# Fitting a nanobody to a charged, aromatic surface on At5g26805

A surface that mixes charged side chains with aromatic rings poses a chemical problem: a binder has to cover the rings without burying charges that lack a partner. Here that surface belongs to the B3 domain-containing protein At5g26805 of *Arabidopsis thaliana*, and the binder is a 124-residue nanobody. Every structure and binding verdict below comes from computation, not experiment.

Target sequence: MIKSLFYTFLQTKHQEESNNSRDPNYPLFPQEIEIRPIAYFPWEIIKTLTTDEIISKFQLPMEKIRDTMLRHASEEDIYRTKFMSCETNILVKDLDTNTIHQGKLWKHPCENNFALRESWIEEFVKRRRLVVGMVVGMYWDFEACMFCFSVLDGRQ

Starting nanobody: QVQLVESGGGLVQPGGSLRLSCVASGFTFSSGSDYAQGWFRQAPGKEREGLSWISGSKGGYTSYSDSVKGRFTISRDNAKNTVYLQMNSLKPEDTAVYYCVADLRWMGWELDYWGQGTQVTVSS

Computed backbone of the complex, before any changes:
């Protein structure tokens, strides 16, 4: 539906720069300076890691969670995430190591995002030696009921 | 512009009752709308805690946190554009600043509209 992975690679840096209004939720097709195009399919969440992700938590944008994990959530579940602190156990498959990890997904009502906290640090940052500037991706597998994770760009 | 104003806070003895009110302006409550309103509180040194909400969906859906379920009751008067929190059997741990919040679903998932808060103190 959205432009295919193949189509993304066929658009050069010049076209990608001029098409920077394609999708504000994806990284703009960057300039060819030091940055290679990242395939958007199947990645629903693409994030460049910051200091906060390395030392504290991985925030998942509410909009992206709504479009993936909560796509079929009831009105009650949606309001619960807005008005109540909630947590749920989720599974995250690391596609690079072919391993499955349990994460605890948190939502505090005063925050706009869901977050993986302690489990993100232990199961991903430490295990994978993640550093600021790496680009990671996640997508939700509806059949397996888990997120799938990969490091998309490990450059520092 | 959207505004929420709380009232009804104060000092009360343990076991007592208070009724908080939240008057909204800049939008209108409706039983058929996707709008939702609720109450939060923040005790000194603690994070804000969600207590209850009421939605404009059919049936007047309400929910409560475990910490207040059975003691607090949320209600809404659409004609007065006001939401209420009836607080019974108050305990010292209920001491906090209480905030009214509104979710206007057409504005996204965030609870962008907060009142200024009203102090509730439960002390003997």

Residues are numbered sequentially along each chain, without an antibody numbering scheme. Each design is made from, and compared with, the best so far, called the baseline. The starting nanobody cannot be placed on the target with confidence.

## CDR1 and the middle of CDR3

As for A36->W/M107->E, the binder ends up with weaker predicted binding. The changes put a bulky ring in CDR1 and a negative charge in CDR3. Neither this design nor the start has a reliable pose, so contacts cannot explain the result, and the start remains the baseline.

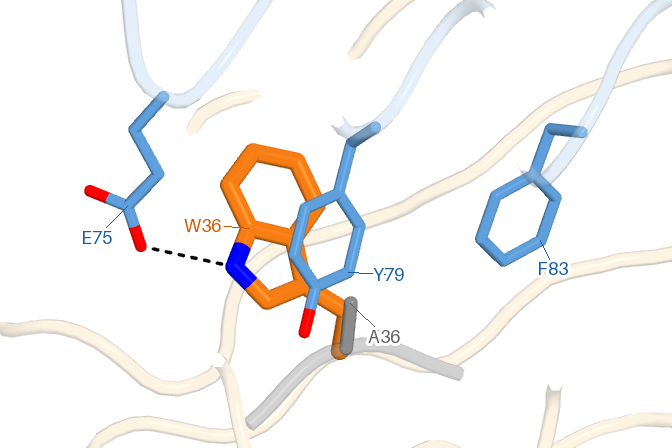
A36->W near target E75, Y79 and F83, with the old side chain gray, the new one orange and target residues blue. Dashes in these pictures mark polar contacts in a single prediction; the text goes by what most predictions agree on, which may be fewer bonds.

All told, the D34->R/M107->W variant is predicted to bind more strongly. A definite pose emerges, with R34 in CDR1 forming a salt bridge to target E75 and W107 grazing target R66. Reversing the charge at 34 plausibly suits the glutamate, though neither change can be credited alone. Both are carried forward.

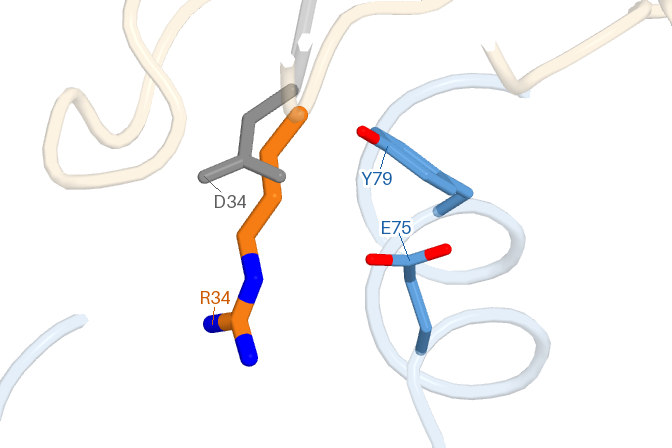
D34->R beside target E75 and Y79.

The interaction made by the W107->M/L111->G variant loses much of its predicted strength against the baseline. Binder L111, in CDR3, rests against target K82 and F83, and glycine has no side chain to take its place. That loss, the removal of the tryptophan or both may be why the pose becomes uncertain.

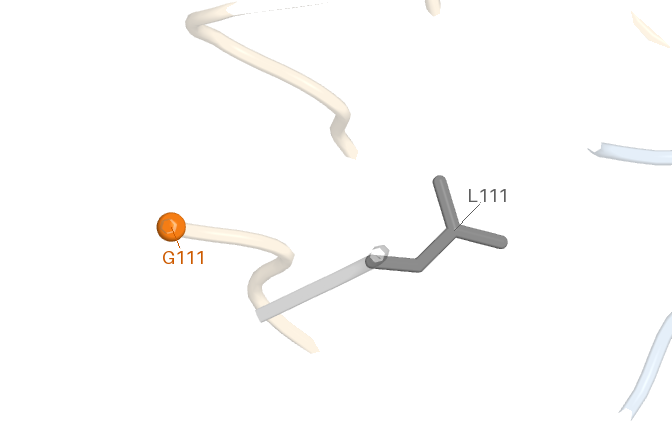
L111->G, with the old binder laid onto the new pose and no target residue close enough to draw.

G38->S/W107->M appears to impair modelled binding severely. G38 in CDR1 just brushes target F83, so even serine might crowd that spot. The nanobody again has no dependable placement, however, and methionine at 107 is a shared suspect.

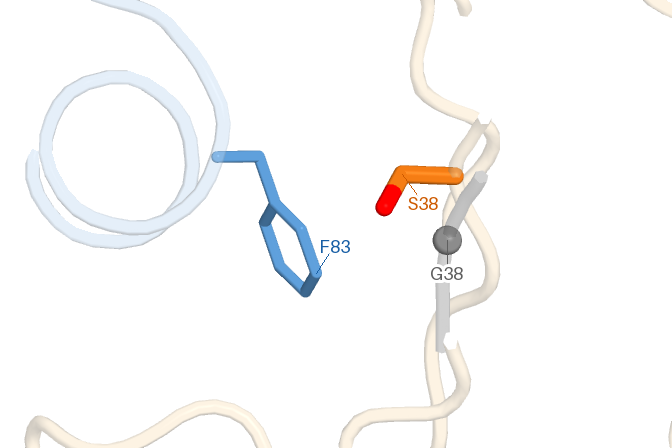
G38->S beside target F83.

As for Y61->W/W107->M, predicted binding ends up far worse. Y61 in CDR2 has no consistent target contact in the baseline, and the variant has no settled pose. Three designs with W107->M now fare alike, which suggests that the tryptophan matters, although its light touch on target R66 does not explain why. The baseline keeps W107 and takes none of these changes.

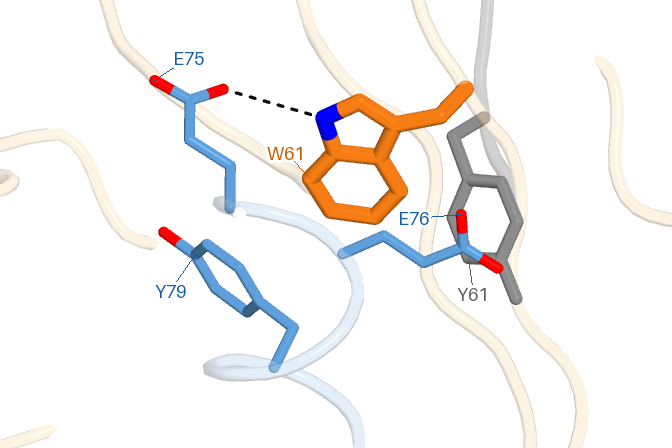
Y61->W near target E75, E76 and Y79.

## CDR3 around target K82 and F83

All told, the D103->E/R105->N variant is expected to bind more weakly. Binder E103 keeps aspartate's salt bridge to target K82 and its packing against K82 and F83, and also reaches Y79. Binder N105, like the arginine, only skims K82. Elsewhere some contacts form, but binder R34 loses its bridge to target E75. The changes may shift the nanobody at that bridge's expense, and both are dropped.

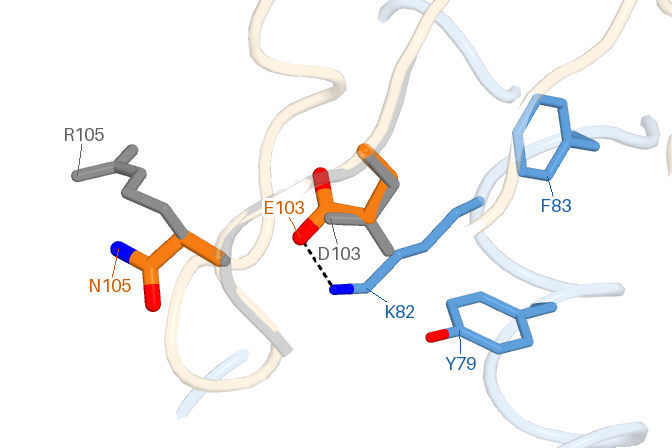
D103->E/R105->N with target Y79, K82 and F83, the old binder laid onto the new pose.

The interaction made by the Q37->M/W106->Y/G108->S/W109->A variant gains predicted strength over the baseline. The contacts differ little. M37 in CDR1 grazes target F83, as glutamine does. Y106 inherits tryptophan's packing against target E75, I78 and Y79, and binder positions 106 and 108 keep their backbone hydrogen bonds to target K82.

A109 still touches target M62 but trades E63 for N112, while the backbone bond to target Y79 passes from binder Y35 to R34. Smaller side chains at 106 and 109 may let the loop sit more comfortably, but no change is isolated. All four enter the baseline.

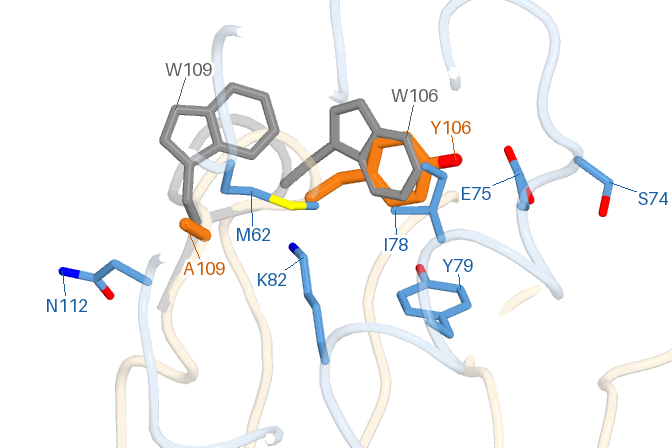
W106->Y/W109->A among target M62, E75, I78, Y79, K82 and N112.

M37->Q/S108->G/E110->Q appears to impair computed binding greatly. In the baseline, M37 brushes target F83, the S108 backbone bonds to target K82, and E110 packs against and hydrogen-bonds to target N112. The variant gives no trustworthy pose to compare. Glycine may loosen CDR3, and losing the methionine or the negative charge could also contribute. The baseline stands.

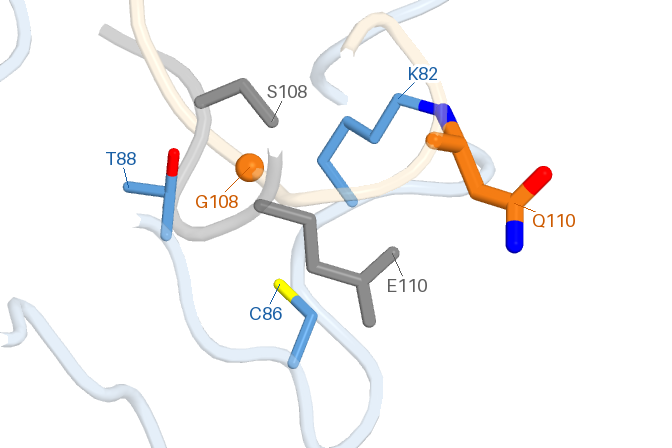
S108->G/E110->Q with target K82, C86 and T88, the old binder laid onto the new pose.

As for L111->V, the nanobody is predicted to bind about as well as before. Valine lies against target K82 and F83 just as leucine does, so a smaller nonpolar side chain seems sufficient. Among other shifts, binder Y61 gains contact with target Y79, and binder E110 loses its hydrogen bond to target N112. Leucine stays in the baseline.

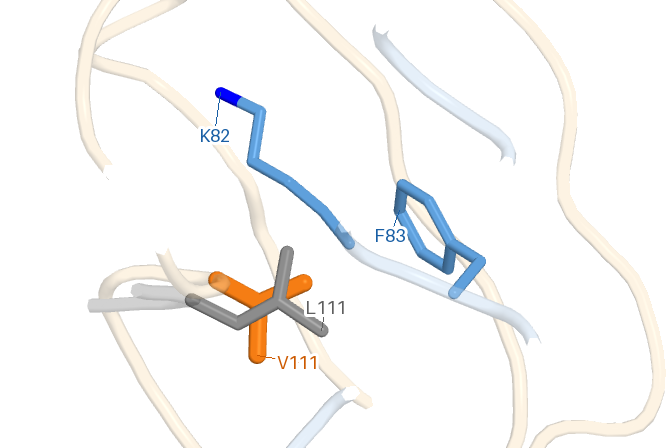
L111->V with target K82 and F83, the old binder laid onto the new pose.

All told, the M37->Q/S108->G/L111->R variant binds far more weakly in the model. Q37 still grazes target F83, but G108 loses the backbone bond to target K82 and only brushes M62 and R66. R111 finds no stable contact, and binder R34's salt bridge disappears despite new contacts elsewhere. Arginine is probably a poor neighbour for target K82, yet the other two changes also appear in an earlier steep decline, so the blame cannot be assigned. None is kept.

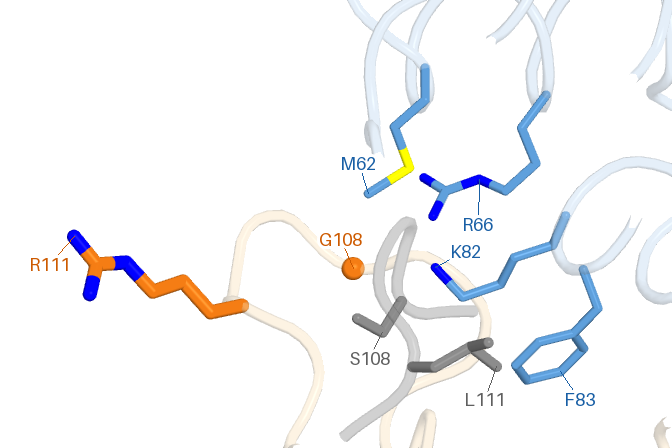
S108->G/L111->R near target M62, R66, K82 and F83.

## The loops along the target helix, E75 to F83

The interaction made by the W53->L variant gains strength over the baseline in the prediction. In CDR2, tryptophan lies against target E76, Y79, F83 and M84. Leucine keeps both aromatic partners, leaves E76 and M84, and picks up R80, which also gains a hydrogen bond with binder S63. The smaller side chain may let the framework approach R80 while still covering the rings. This single change earns the credit and is carried forward.

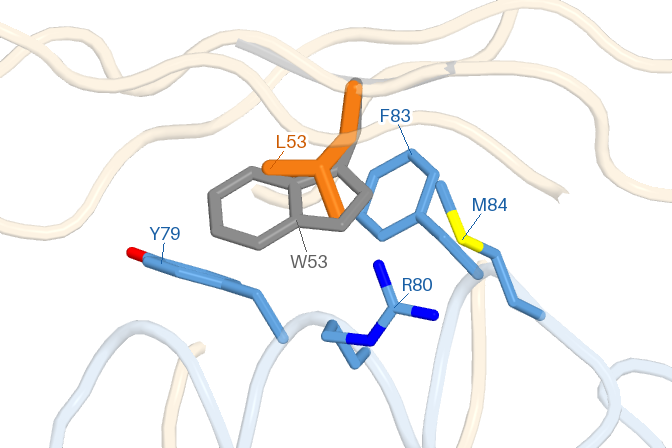
W53->L with target Y79, R80, F83 and M84, the old binder laid onto the new pose.

M37->K appears to impair predicted binding sharply. Both side chains make only glancing contact with target F83, so direct contacts explain little. Elsewhere, binder Y106 loses its backbone bond to target R66, while CDR1 and CDR2 gain contacts. A charge may be costly in a sheltered spot near F83, or may disturb the support for the loops. M37 stays.

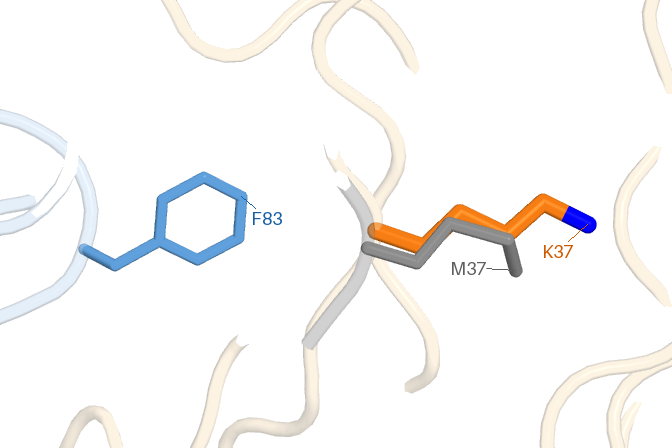
M37->K beside target F83.

As for D103->V/L111->E, the binder ends up with far worse modelled binding. V103 still packs against target K82 and F83 but cannot form aspartate's salt bridge. E111 loses leucine's packing and finds no lasting partner, so an acid here does not replace the one at 103. Binder Y106 gains contacts, but the bridge from R34 to target E75 goes, as do backbone bonds to target K82 and R66. Either change could be responsible, and neither is kept.

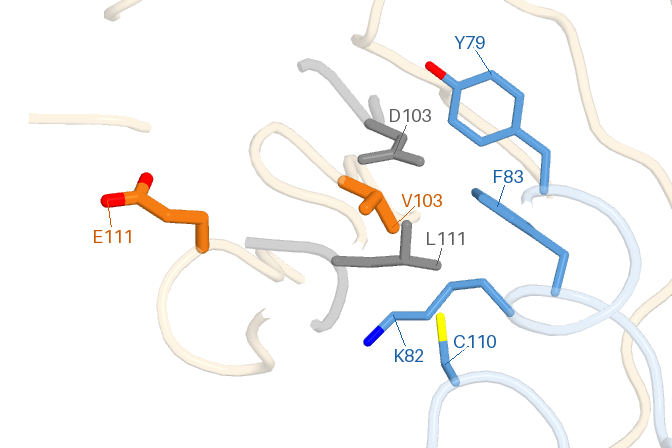
D103->V/L111->E near target Y79, K82, F83 and C110.

All told, the Y61->H/E110->H variant is predicted to bind slightly more weakly. In this baseline, Y61 lies against target E75, E76 and Y79 and hydrogen-bonds to the E76 backbone, whereas histidine hardly reaches E76. H110 preserves glutamate's packing and hydrogen bond with target N112, and binder S63 switches its hydrogen bond from target R80 to E76. The contacts point to position 61 as the likelier cost, without proving it. The baseline is unchanged.

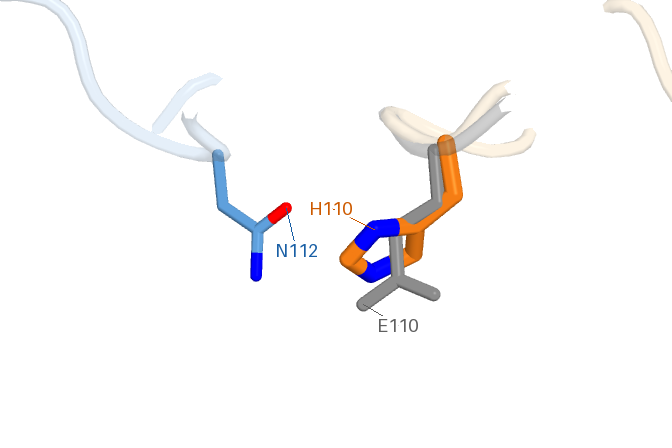
E110->H beside target N112.

## The whole interface

The best design is the W53->L variant, which carries D34->R/Q37->M/W53->L/W106->Y/M107->W/G108->S/W109->A relative to the start. Its predicted binding is far better than the start's, and its interface is modelled with moderate confidence.

Its sequence: QVQLVESGGGLVQPGGSLRLSCVASGFTFSSGSRYAMGWFRQAPGKEREGLSLISGSKGGYTSYSDSVKGRFTISRDNAKNTVYLQMNSLKPEDTAVYYCVADLRYWSAELDYWGQGTQVTVSS

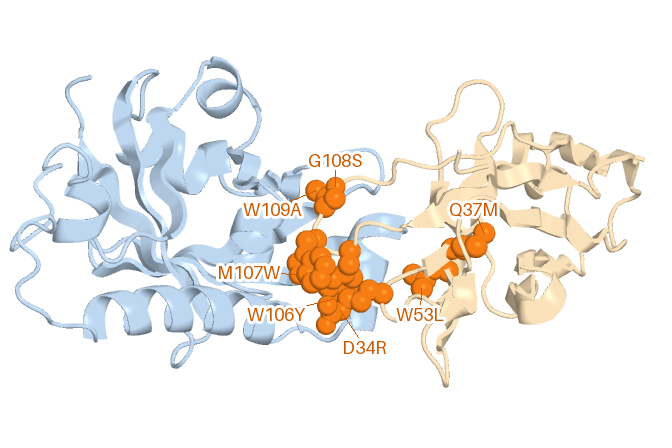
The whole final complex, with the target pale blue, the binder pale orange and side chains that differ from the start as orange spheres.

The predictions favor a binder that covers target Y79 and F83 with nonpolar and aromatic side chains, here A36, F40, L53, Y61, Y106 and L111. Single changes give the firmest guidance: leucine over tryptophan at 53, methionine over lysine at 37, and either leucine or valine at 111.

Around that core, they favor matched charges, with binder R34 facing target E75 and binder D103 facing target K82. The CDR3 backbone from 105 to 108 hydrogen-bonds to target K82 and R66, while binder S63 and Y64 engage target R80, and binder E110 meets target N112. Tryptophan at 107 and serine at 108 look worth keeping, though they, like the charge pairs, are tested only alongside other changes.

The clearest thing to avoid is lysine at binder position 37. More tentatively, the predictions disfavor methionine at 107, glycine or a charge at 111, and replacing the aspartate at 103.